The site on UPF0102 protein E7650_00320, from an Oscillospiraceae bacterium, posed a problem of mixed chemistry. Hydrophobic side chains from a helix and neighbouring strands lay among lysines, arginines and polar loops. A binder had to cover the oily surface while finding partners for the charges and hydrogen-bonding groups around it.

Target sequence: MKTEKQKIGRKGERAAARLLRRSGYRVVAKNCYFGKNELDIVARDKQYIVFVEVKARTADTLLDFTARPSEAVDPEKRRRTVAAAICYLKQHPTPLCPRFDVVEVYFDRERRHRLLKINHIANAFTASGKTR

Starting binder, a minibinder of 83 residues: MTEEEKKAREFFQQQYDFLEAYFEDLEKEYKSSDGKKKKKAKELMEQQLKQIKKLAEEVSDEEMRKSYEKMYNKFWKKFEELQ

A model of the two together, with the target as the first chain:
């Protein structure tokens, strides 16, 4: 049986891909696997090749996520994402600059997972690294 | 520091961290591979050295530029020793 977390994760990835396309990015890959490591979304524009991690959650109201304390990025998860990105780039060489982004997606738990908010955070590993 | 300067510093720090990781991975692959894989790893290391040098020339913050120059010299020396 798929968990609510798995269903929310898939909806979040679709919402993130749609946001990225509307923002002028071309989505070139989704759910790429390199051994145990996965890249959620790979996108690009004229300057960047962007590795996007999608964090999807449910929330009761917009106030819930604005009050959430900033959690440190899991160092192991970051290392695996970098390793996967390296594998991707060895298979798909490009002159584009790599960038690591996060897209946070919040669904309403009570109203059949209605989209409440979506945040695109560019250069998220650098910003998260300062708090780690 | 202005918001624009802060954003630029964050960008170059992320690039720095990734370039370091990528070059170290390519070095390991070069040492452990033969034939086509070894040749490809060498070509990618050369590409990344050029990228490091380019970014060092683009960063305006002197402290960050010195860090890039140090990384370039370190990896250039490692690359030369692998020939």
């Amino acid at each position: 049986m798929k968990t609510e977390k798995q269903k929310i994760g898939r909806k979040g990835e679709r919402a993130a891909a749609r946001l990225l396309r509307r923002s002028g990015y071309r989505v070139v890959a989704k759910n790429c696997y390199f051994g145990k490591n996965e890249l959620d979304i790979v996108a690009r524009d004229k300057q960047y090749i962007v590795f996007v991690e999608v964090k999807a959650r449910t929330a009761d109201t917009l106030l819930d996520f604005t009050a959430r304390p900033s959690e440190a990025v899991d160092p192991e998860k970051r290392r695996r994402t970098v390793a996967a990105a390296i594998c991707y780039l060895k298979q798909h060489p490009t002159p584009l600059c790599p960038r690591f982004d996060v897209v946070e997606v919040y669904f309403d738990r009570e109203r059949r997972h209605r989209l409440l908010k979506i945040n695109h955070i560019a250069n998220a590993f650098t910003a998260s690294g300062k708090t780690r | 520091m202005t918001e624009e300067e802060k954003k630029a510093r964050e960008f170059f720090q992320q690039q720095y961290d990734f370039l370091e990781a990528y070059f170290e991975d390519l070095e390991k692959e070069y040492k452990s591979s033969d034939g086509k894989k070894k040749k490809k790893a060498k070509e990618l290391m050369e590409q990344q050295l050029k990228q490091i040098k380019k970014l060092a020339e683009e960063v305006s913050d002197e402290e960050m530029r010195k860090s890039y120059e140090k990384m370039y010299n370190k990896f250039w020396k490692k690359f030369e020793e692998l020939q």

Every structure and every change in binding described here came from computer modelling of the interface, and none was measured.

At the start, binder helix 1 made most of the contact. Its F18 lay against target V82, I86, L89, P98 and F100, with Y22 alongside. Binder Q14 and Q15 hydrogen-bonded to the target's backbone, while D25 and E29 formed salt bridges with target K90. Each variant was made from the best design so far and compared with it. Swaps always refer to binder residues.

## Variant 1: two swaps in helix 2

With L44R and Q47F, computed binding went down sharply. Binder L44 had rested on target K90 and P93; arginine kept those contacts and added a hydrogen bond to the K90 backbone. Binder Q47 had only grazed target T94, whereas phenylalanine lay against T94 and P95. These added contacts did not explain the loss.

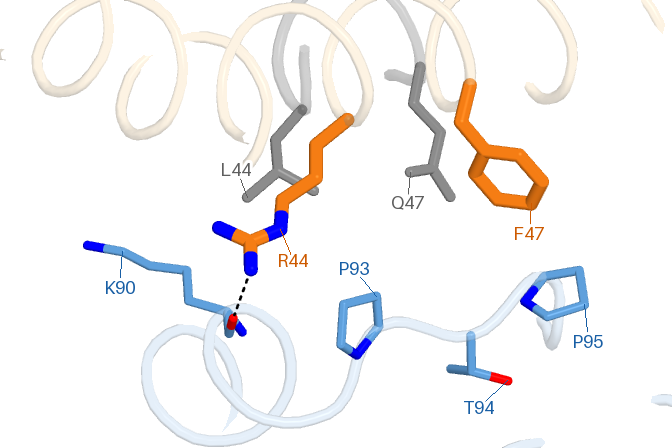
L44R and Q47F near target K90, P93, T94 and P95, with old side chains gray, new ones orange and target residues blue. Dashes in these pictures mark polar contacts in a single prediction; the text counts only contacts that most of the models share.

## Variant 2: positions 15, 44 and 51

Q15K, L44R and Q51Y together were predicted to be helpful. Binder K15 gave up glutamine's hydrogen bond to the target P98 backbone and leaned on C97. R44 touched target K90 despite their like charges, and Y51 found no lasting partner.

Elsewhere, binder Q14 gained contact with target R99 and a hydrogen bond to N123, and F11 reached C97, while F18, Y22 and L26 lost some packing. The benefit may have come from this resettling of helix 1, though no single swap could be credited. All three were carried forward.

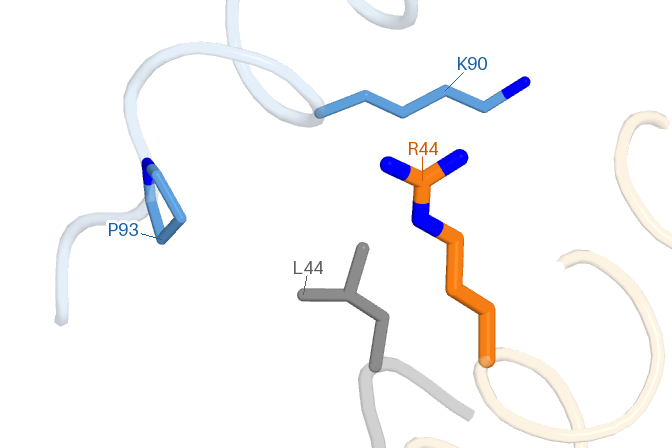
L44R beside target K90 and P93.

## Variant 3: positions 11 and 13

F11P with Q13R was strongly disfavored by the calculation. Binder F11 had covered target Y48 and C97, and Q13 had brushed T126 and K130, but the variant could not be placed reliably. Proline lacks the backbone NH that a helix needs, and arginine might have been repelled by target K130. The swaps were discarded.

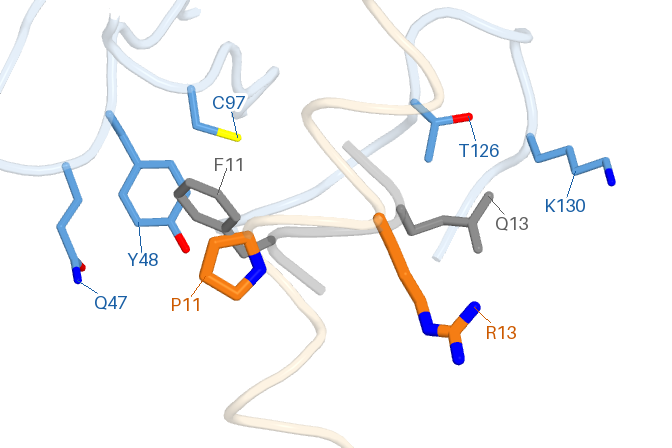
F11P and Q13R with target Q47, Y48, C97, T126 and K130.

## Variant 4: three conservative swaps

Predicted binding was reduced by K7R, E10D and Y22F. Binder positions 7 and 10 went from marginal contact to none that persisted, while F22 sat on target I86 and K90 as tyrosine had. The unchanged binder Q14, however, lost its contact with target R99 and its hydrogen bonds to N123 and the F125 backbone. That indirect loss offered a plausible explanation, and the set was dropped.

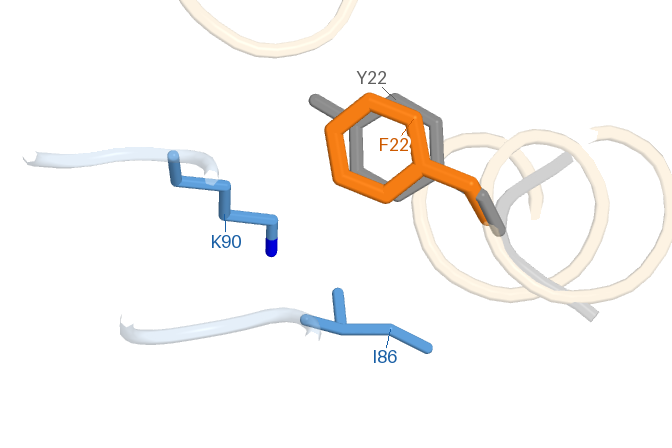
Y22F against target I86 and K90.

## Variant 5: positions 11 and 17

F11R and D17Q were expected to reduce affinity greatly. Binder R11 stayed on target Y48 and hydrogen-bonded to target Q47, but left C97. Binder D17 had hydrogen-bonded to target T126 and S128; glutamine kept only T126, and Q14 also slipped from that loop. Both swaps made the binder more positive, which may have suited this basic site poorly. Neither was kept.

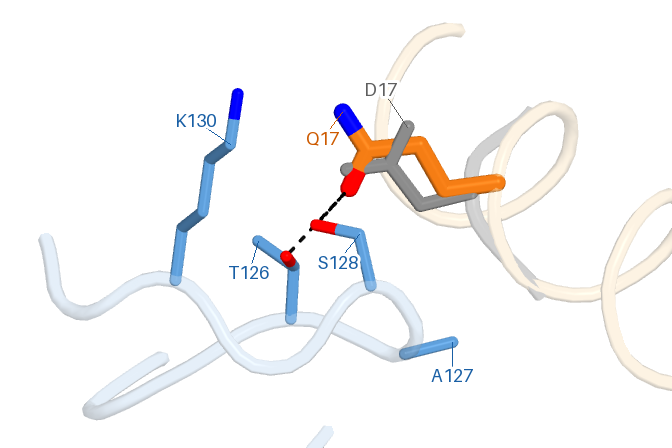
D17Q beside target T126, A127, S128 and K130.

## Variant 6: positions 14, 17 and 21

The combination of Q14W, D17Q and A21I was predicted to be harmful, and the binder adopted a different pose. Binder W14 abandoned glutamine's polar partners to lie against target E53, R78, T81, F100 and V102. Q17 moved from the target's T126 loop to R78, and I21 pressed on V82 and I86, which alanine had scarcely reached. The new packing apparently did not repay the lost hydrogen bonds, and the variant was set aside.

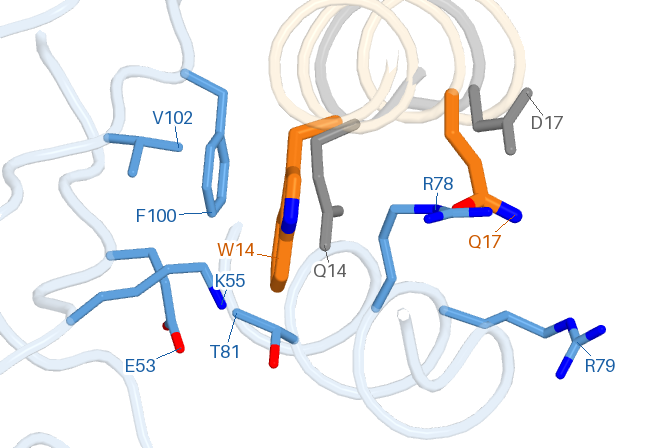
Q14W and D17Q, with the old binder laid onto the new pose, among target E53, K55, R78, T81, F100 and V102.

## Variant 7: positions 17, 25 and 44

Computed binding fell steeply with D17N, D25E and R44N, and no dependable pose emerged. Asparagine removed the charge from binder D17, which had engaged target T126 and S128. Glutamate lengthened the side chain that had bridged to target K90, and N44 was much shorter than the arginine that had touched it. Any of these could have mattered, and none was retained.

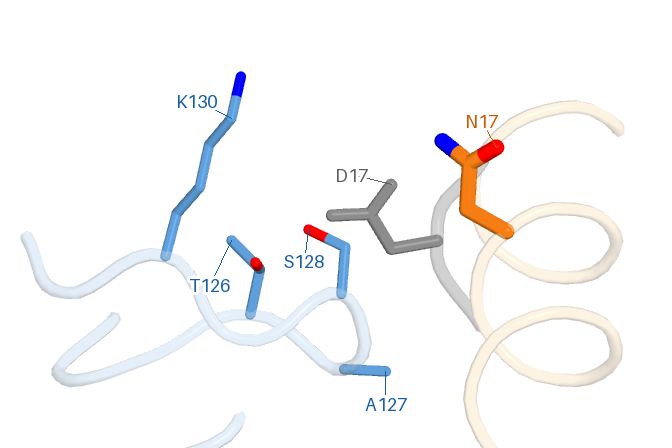
D17N near target T126, A127, S128 and K130.

## Variant 8: positions 18 and 25

F18I and D25R were heavily disfavored by the calculation, leaving the binder's placement uncertain. Binder F18 had spanned target I86, L89, P98, F100 and A127, a patch that the shorter, branched isoleucine probably could not cover. D25R also put a positive charge where an acid had paired with target K90. The pair was rejected.

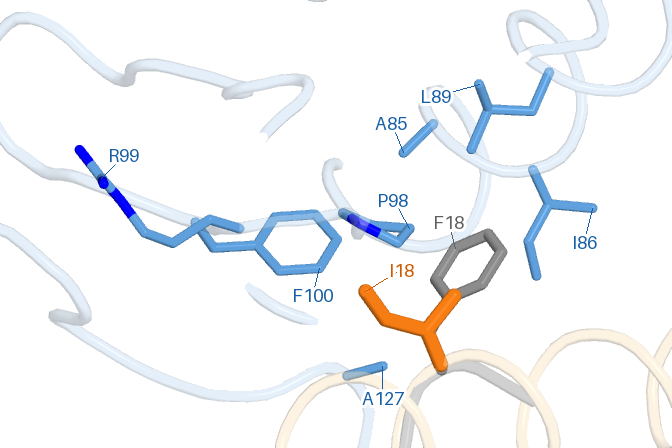
F18I, with the variant laid onto the earlier design's pose, amid target A85, I86, L89, P98, F100 and A127.

## Variant 9: positions 18, 22 and 44

Predicted binding was much reduced by F18M, Y22E and R44N. No trustworthy pose remained, so the reasons could only be inferred. Methionine was hydrophobic but lacked the flat face of binder F18, and glutamate put a charge where Y22 had covered target I86. With R44 also shortened beside target K90, several contacts were at risk together. The swaps went no further.

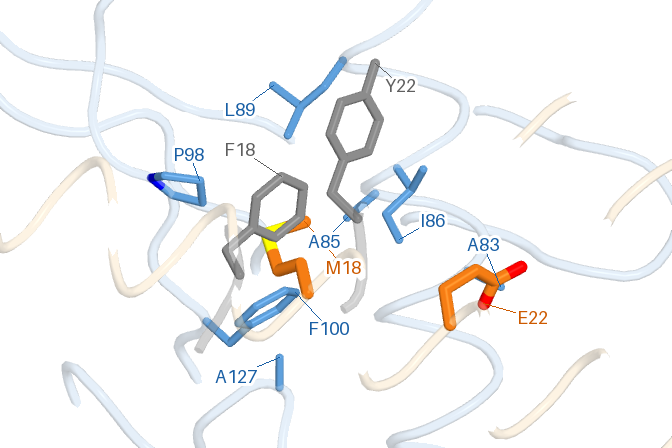
F18M and Y22E near target A85, I86, L89, P98, F100 and A127.

## Variant 10: three tryptophans

E10W, Q14W and R44W were predicted to be very harmful. The binder took up another pose, with W10 on target V73 and V102 and W14 on V73, R78, T81 and F100. Binder Q14's hydrogen bonds were gone, and position 44 left target K90 to skim T94. The large rings seemed to find other surfaces at the expense of the existing fit, and were not kept.

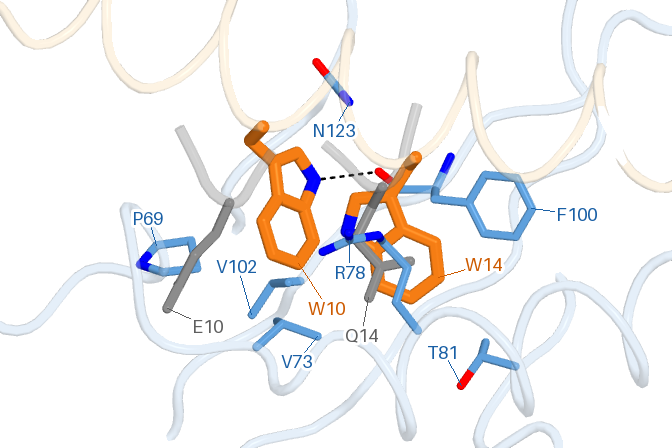
Q14W and E10W, with the old binder laid onto the new pose, near target V73, R78, T81, F100, V102 and N123.

## Variant 11: positions 21 and 44

A21G with R44E was expected to reduce affinity substantially. An acid at binder position 44 might have complemented target K90, yet the variant had no convincing pose. Binder A21 had made only faint contact with target V82, I86 and A127, but glycine tends to loosen a helix and could have unsettled the main binding face. Both swaps were dropped.

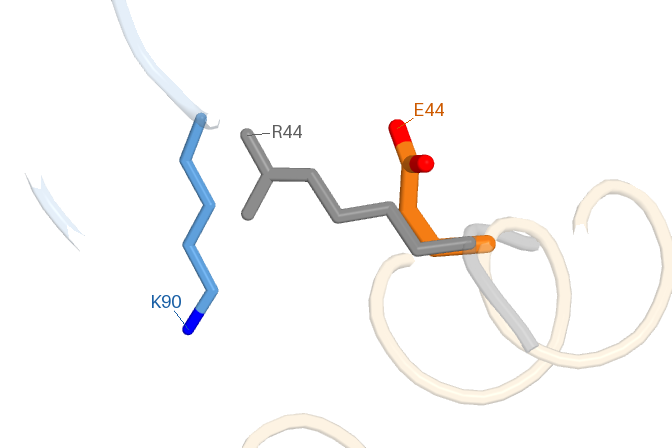
R44E beside target K90, with the variant laid onto the earlier design's pose.

## Variant 12: positions 10, 18 and 44

Computed binding went far down with E10T, F18D and R44Q, and the pose was unresolved. Binder E10 had hardly touched target N123 and R132, while R44 had lain on K90. F18D was the likeliest cause, since it offered a charged group to the target's hydrophobic patch, where shedding water would be costly. The set was discarded.

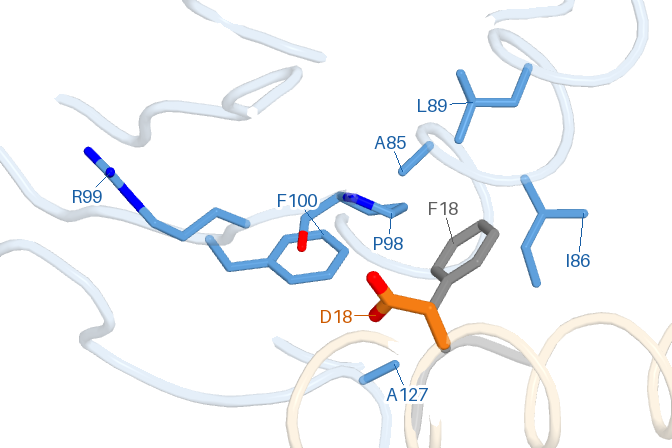
F18D, with the variant laid onto the earlier design's pose, facing target I86, L89, P98, F100 and A127.

## Variant 13: positions 18, 26 and 29

The calculation strongly disfavored F18A, L26E and E29N, and gave no reliable arrangement for the complex. Alanine removed the whole ring of binder F18, and asparagine could not reproduce E29's salt bridge with target K90. Binder L26 had been only just in reach of that lysine, and an acid there evidently did not compensate. Nothing was carried forward.

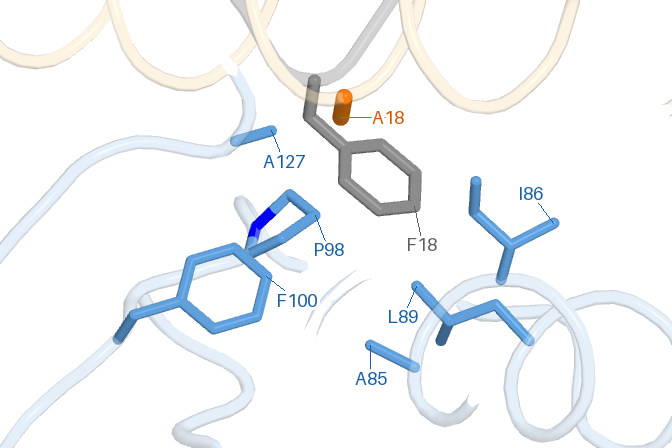
F18A, with the variant laid onto the earlier design's pose, opposite target I86, L89, P98, F100 and A127.

## Variant 14: positions 17, 25 and 44 again

D17Y, D25E and R44M reduced predicted binding severely. The pose was too uncertain to read new contacts. Tyrosine may have been too bulky to replace binder D17 against target T126 and S128, though the other swaps altered the partners of target K90 at the same time. The best design so far stayed in place.

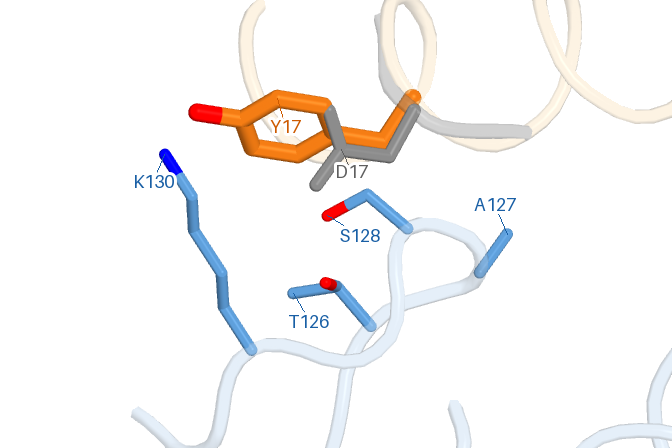
D17Y by target T126, A127, S128 and K130.

## Variant 15: positions 14, 18 and 21

Q14K, F18L and A21G were predicted to be markedly harmful, with no settled pose. Lysine could not accept hydrogen bonds as binder Q14 could, and brought a positive charge toward target R99. Leucine offered the hydrophobic patch less surface than F18, and glycine may have weakened the helix. All three were left behind.

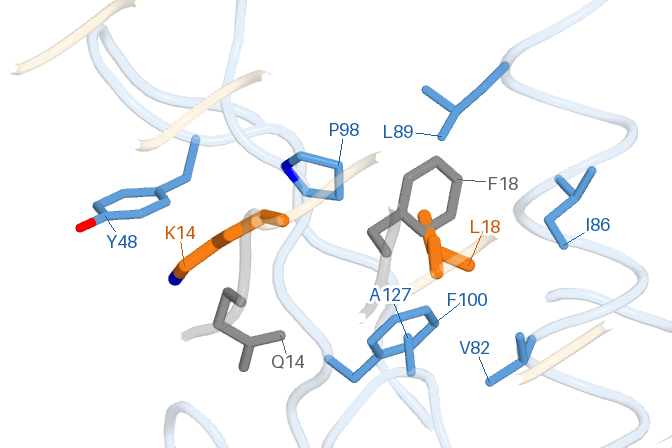
F18L and Q14K with target Y48, V82, I86, L89, P98, F100 and A127.

## Variant 16: positions 21 and 22

With A21L and Y22W, a large drop in affinity was expected. Binder A21 had sat just short of target V82 and I86, and Y22 had rested on I86 and K90. Enlarging both neighbours may have crowded the target helix, although without a credible pose that remained a guess. Neither swap survived.

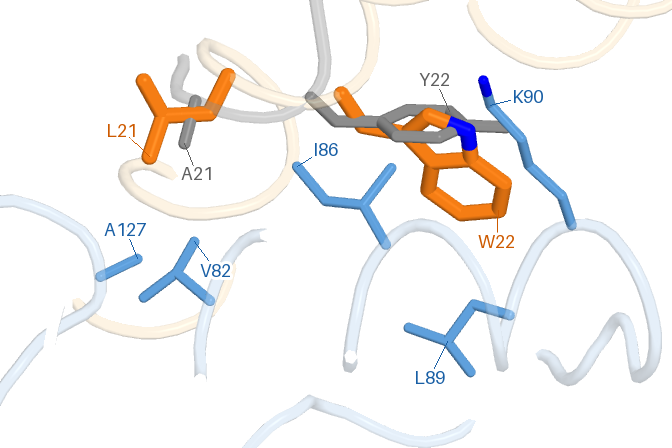
Y22W and A21L near target V82, I86, L89, K90 and A127.

## Variant 17: positions 14 and 17

Q14W and D17N sent computed binding sharply down, and the binder could not be positioned with confidence. Binder Q14 and D17 had together hydrogen-bonded along the target loop from N123 to S128. Adding bulk at one position and removing charge at the other probably disrupted that network, and the pair was rejected.

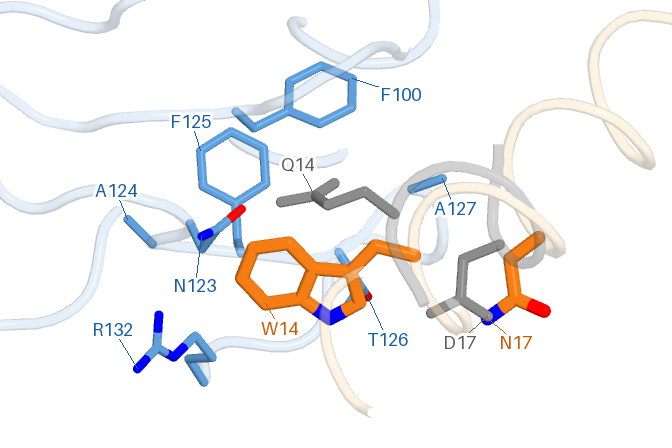
Q14W and D17N near target F100, N123, F125, T126, A127 and R132.

## Variant 18: positions 7 and 29

K7S with E29M was predicted to be highly harmful and yielded no secure pose. Binder K7 had made only glancing contact with target Y48, whereas E29 had formed a salt bridge with K90 that methionine could not make. Losing that pairing was the more obvious explanation, though it was not tested alone. The swaps were not kept.

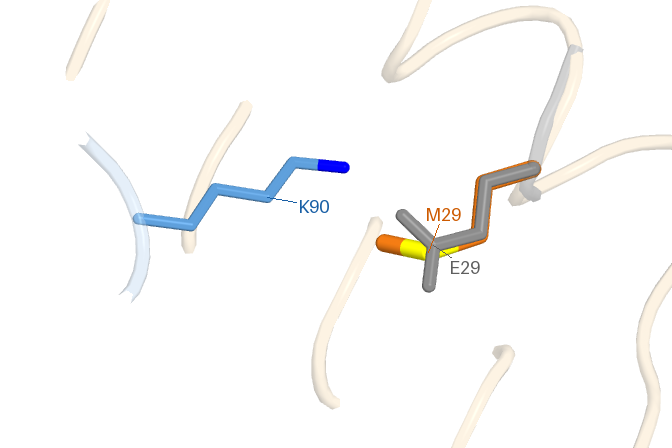
E29M beside target K90.

## Variant 19: positions 10 and 11

Predicted binding was improved by E10D and F11D. Binder E10 had scarcely met target N123 and R132; aspartate lay against N123 and formed a salt bridge with R132. D11 lost phenylalanine's contact with target C97 but stayed on Y48 and hydrogen-bonded to it. Binder K7 also gained hydrogen bonds to target Q47 and Y48, and F18 reached A85.

E10D had made no stable contact in variant 4, so its role seemed to depend on its neighbours. The pair appeared to turn this end of the helix into a better polar match, and both swaps were kept.

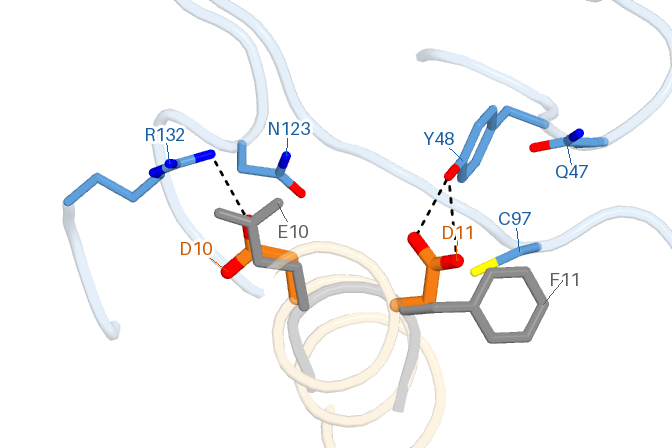
F11D and E10D with target Q47, Y48, C97, N123 and R132.

## The resulting design

Variant 19 was the best overall, carrying E10D, F11D, Q15K, L44R and Q51Y. Its predicted binding was greatly improved over the start, and its interface was modelled with confidence.

Final sequence: MTEEEKKARDDFQQKYDFLEAYFEDLEKEYKSSDGKKKKKAKERMEQQLKYIKKLAEEVSDEEMRKSYEKMYNKFWKKFEELQ

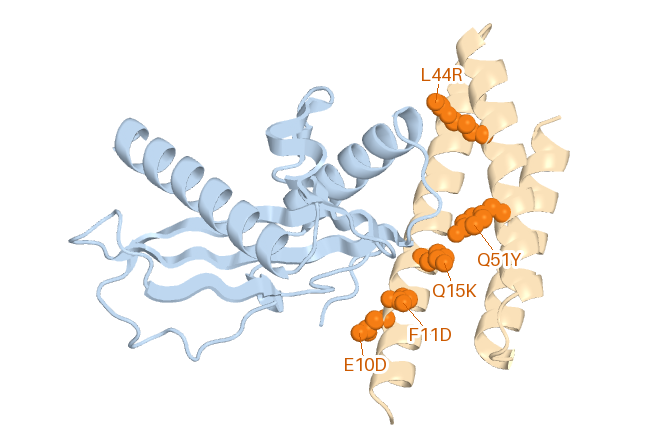
The whole final complex, with the target pale blue, the binder pale orange and the side chains that differ from the start as orange spheres.

## What this target wants from a binder

The predictions favored a hydrophobic centre with polar contacts on both sides, presented mainly by one helix. Binder F18 supplied the centre, covering target A85, I86, L89, P98, F100 and A127, with Y22 on I86 and K90. Every variant that replaced F18 fared far worse, although each included other swaps.

On one side, the calculation favored compact hydrogen-bonding side chains: binder Q14 for target N123 and the F125 backbone, and D17 for T126 and S128, with a salt bridge to K130 in the final model. Aspartates at binder positions 10 and 11 were favored together, meeting target R132 and Y48, while K7 reached Q47 and Y48. On the other side, the favored designs kept the acids D25 and E29 for target K90. Binder R44 also touched that lysine, but its own contribution was never isolated.

The predictions argued against variants that shrank or charged position 18, put tryptophan at 14, enlarged 21, placed proline or glycine in helix 1, or removed the acids facing the target's lysines. Since swaps always came in groups, these were patterns across combinations. Matching each stretch of the target's chemistry fared better in the calculation than adding hydrophobic bulk.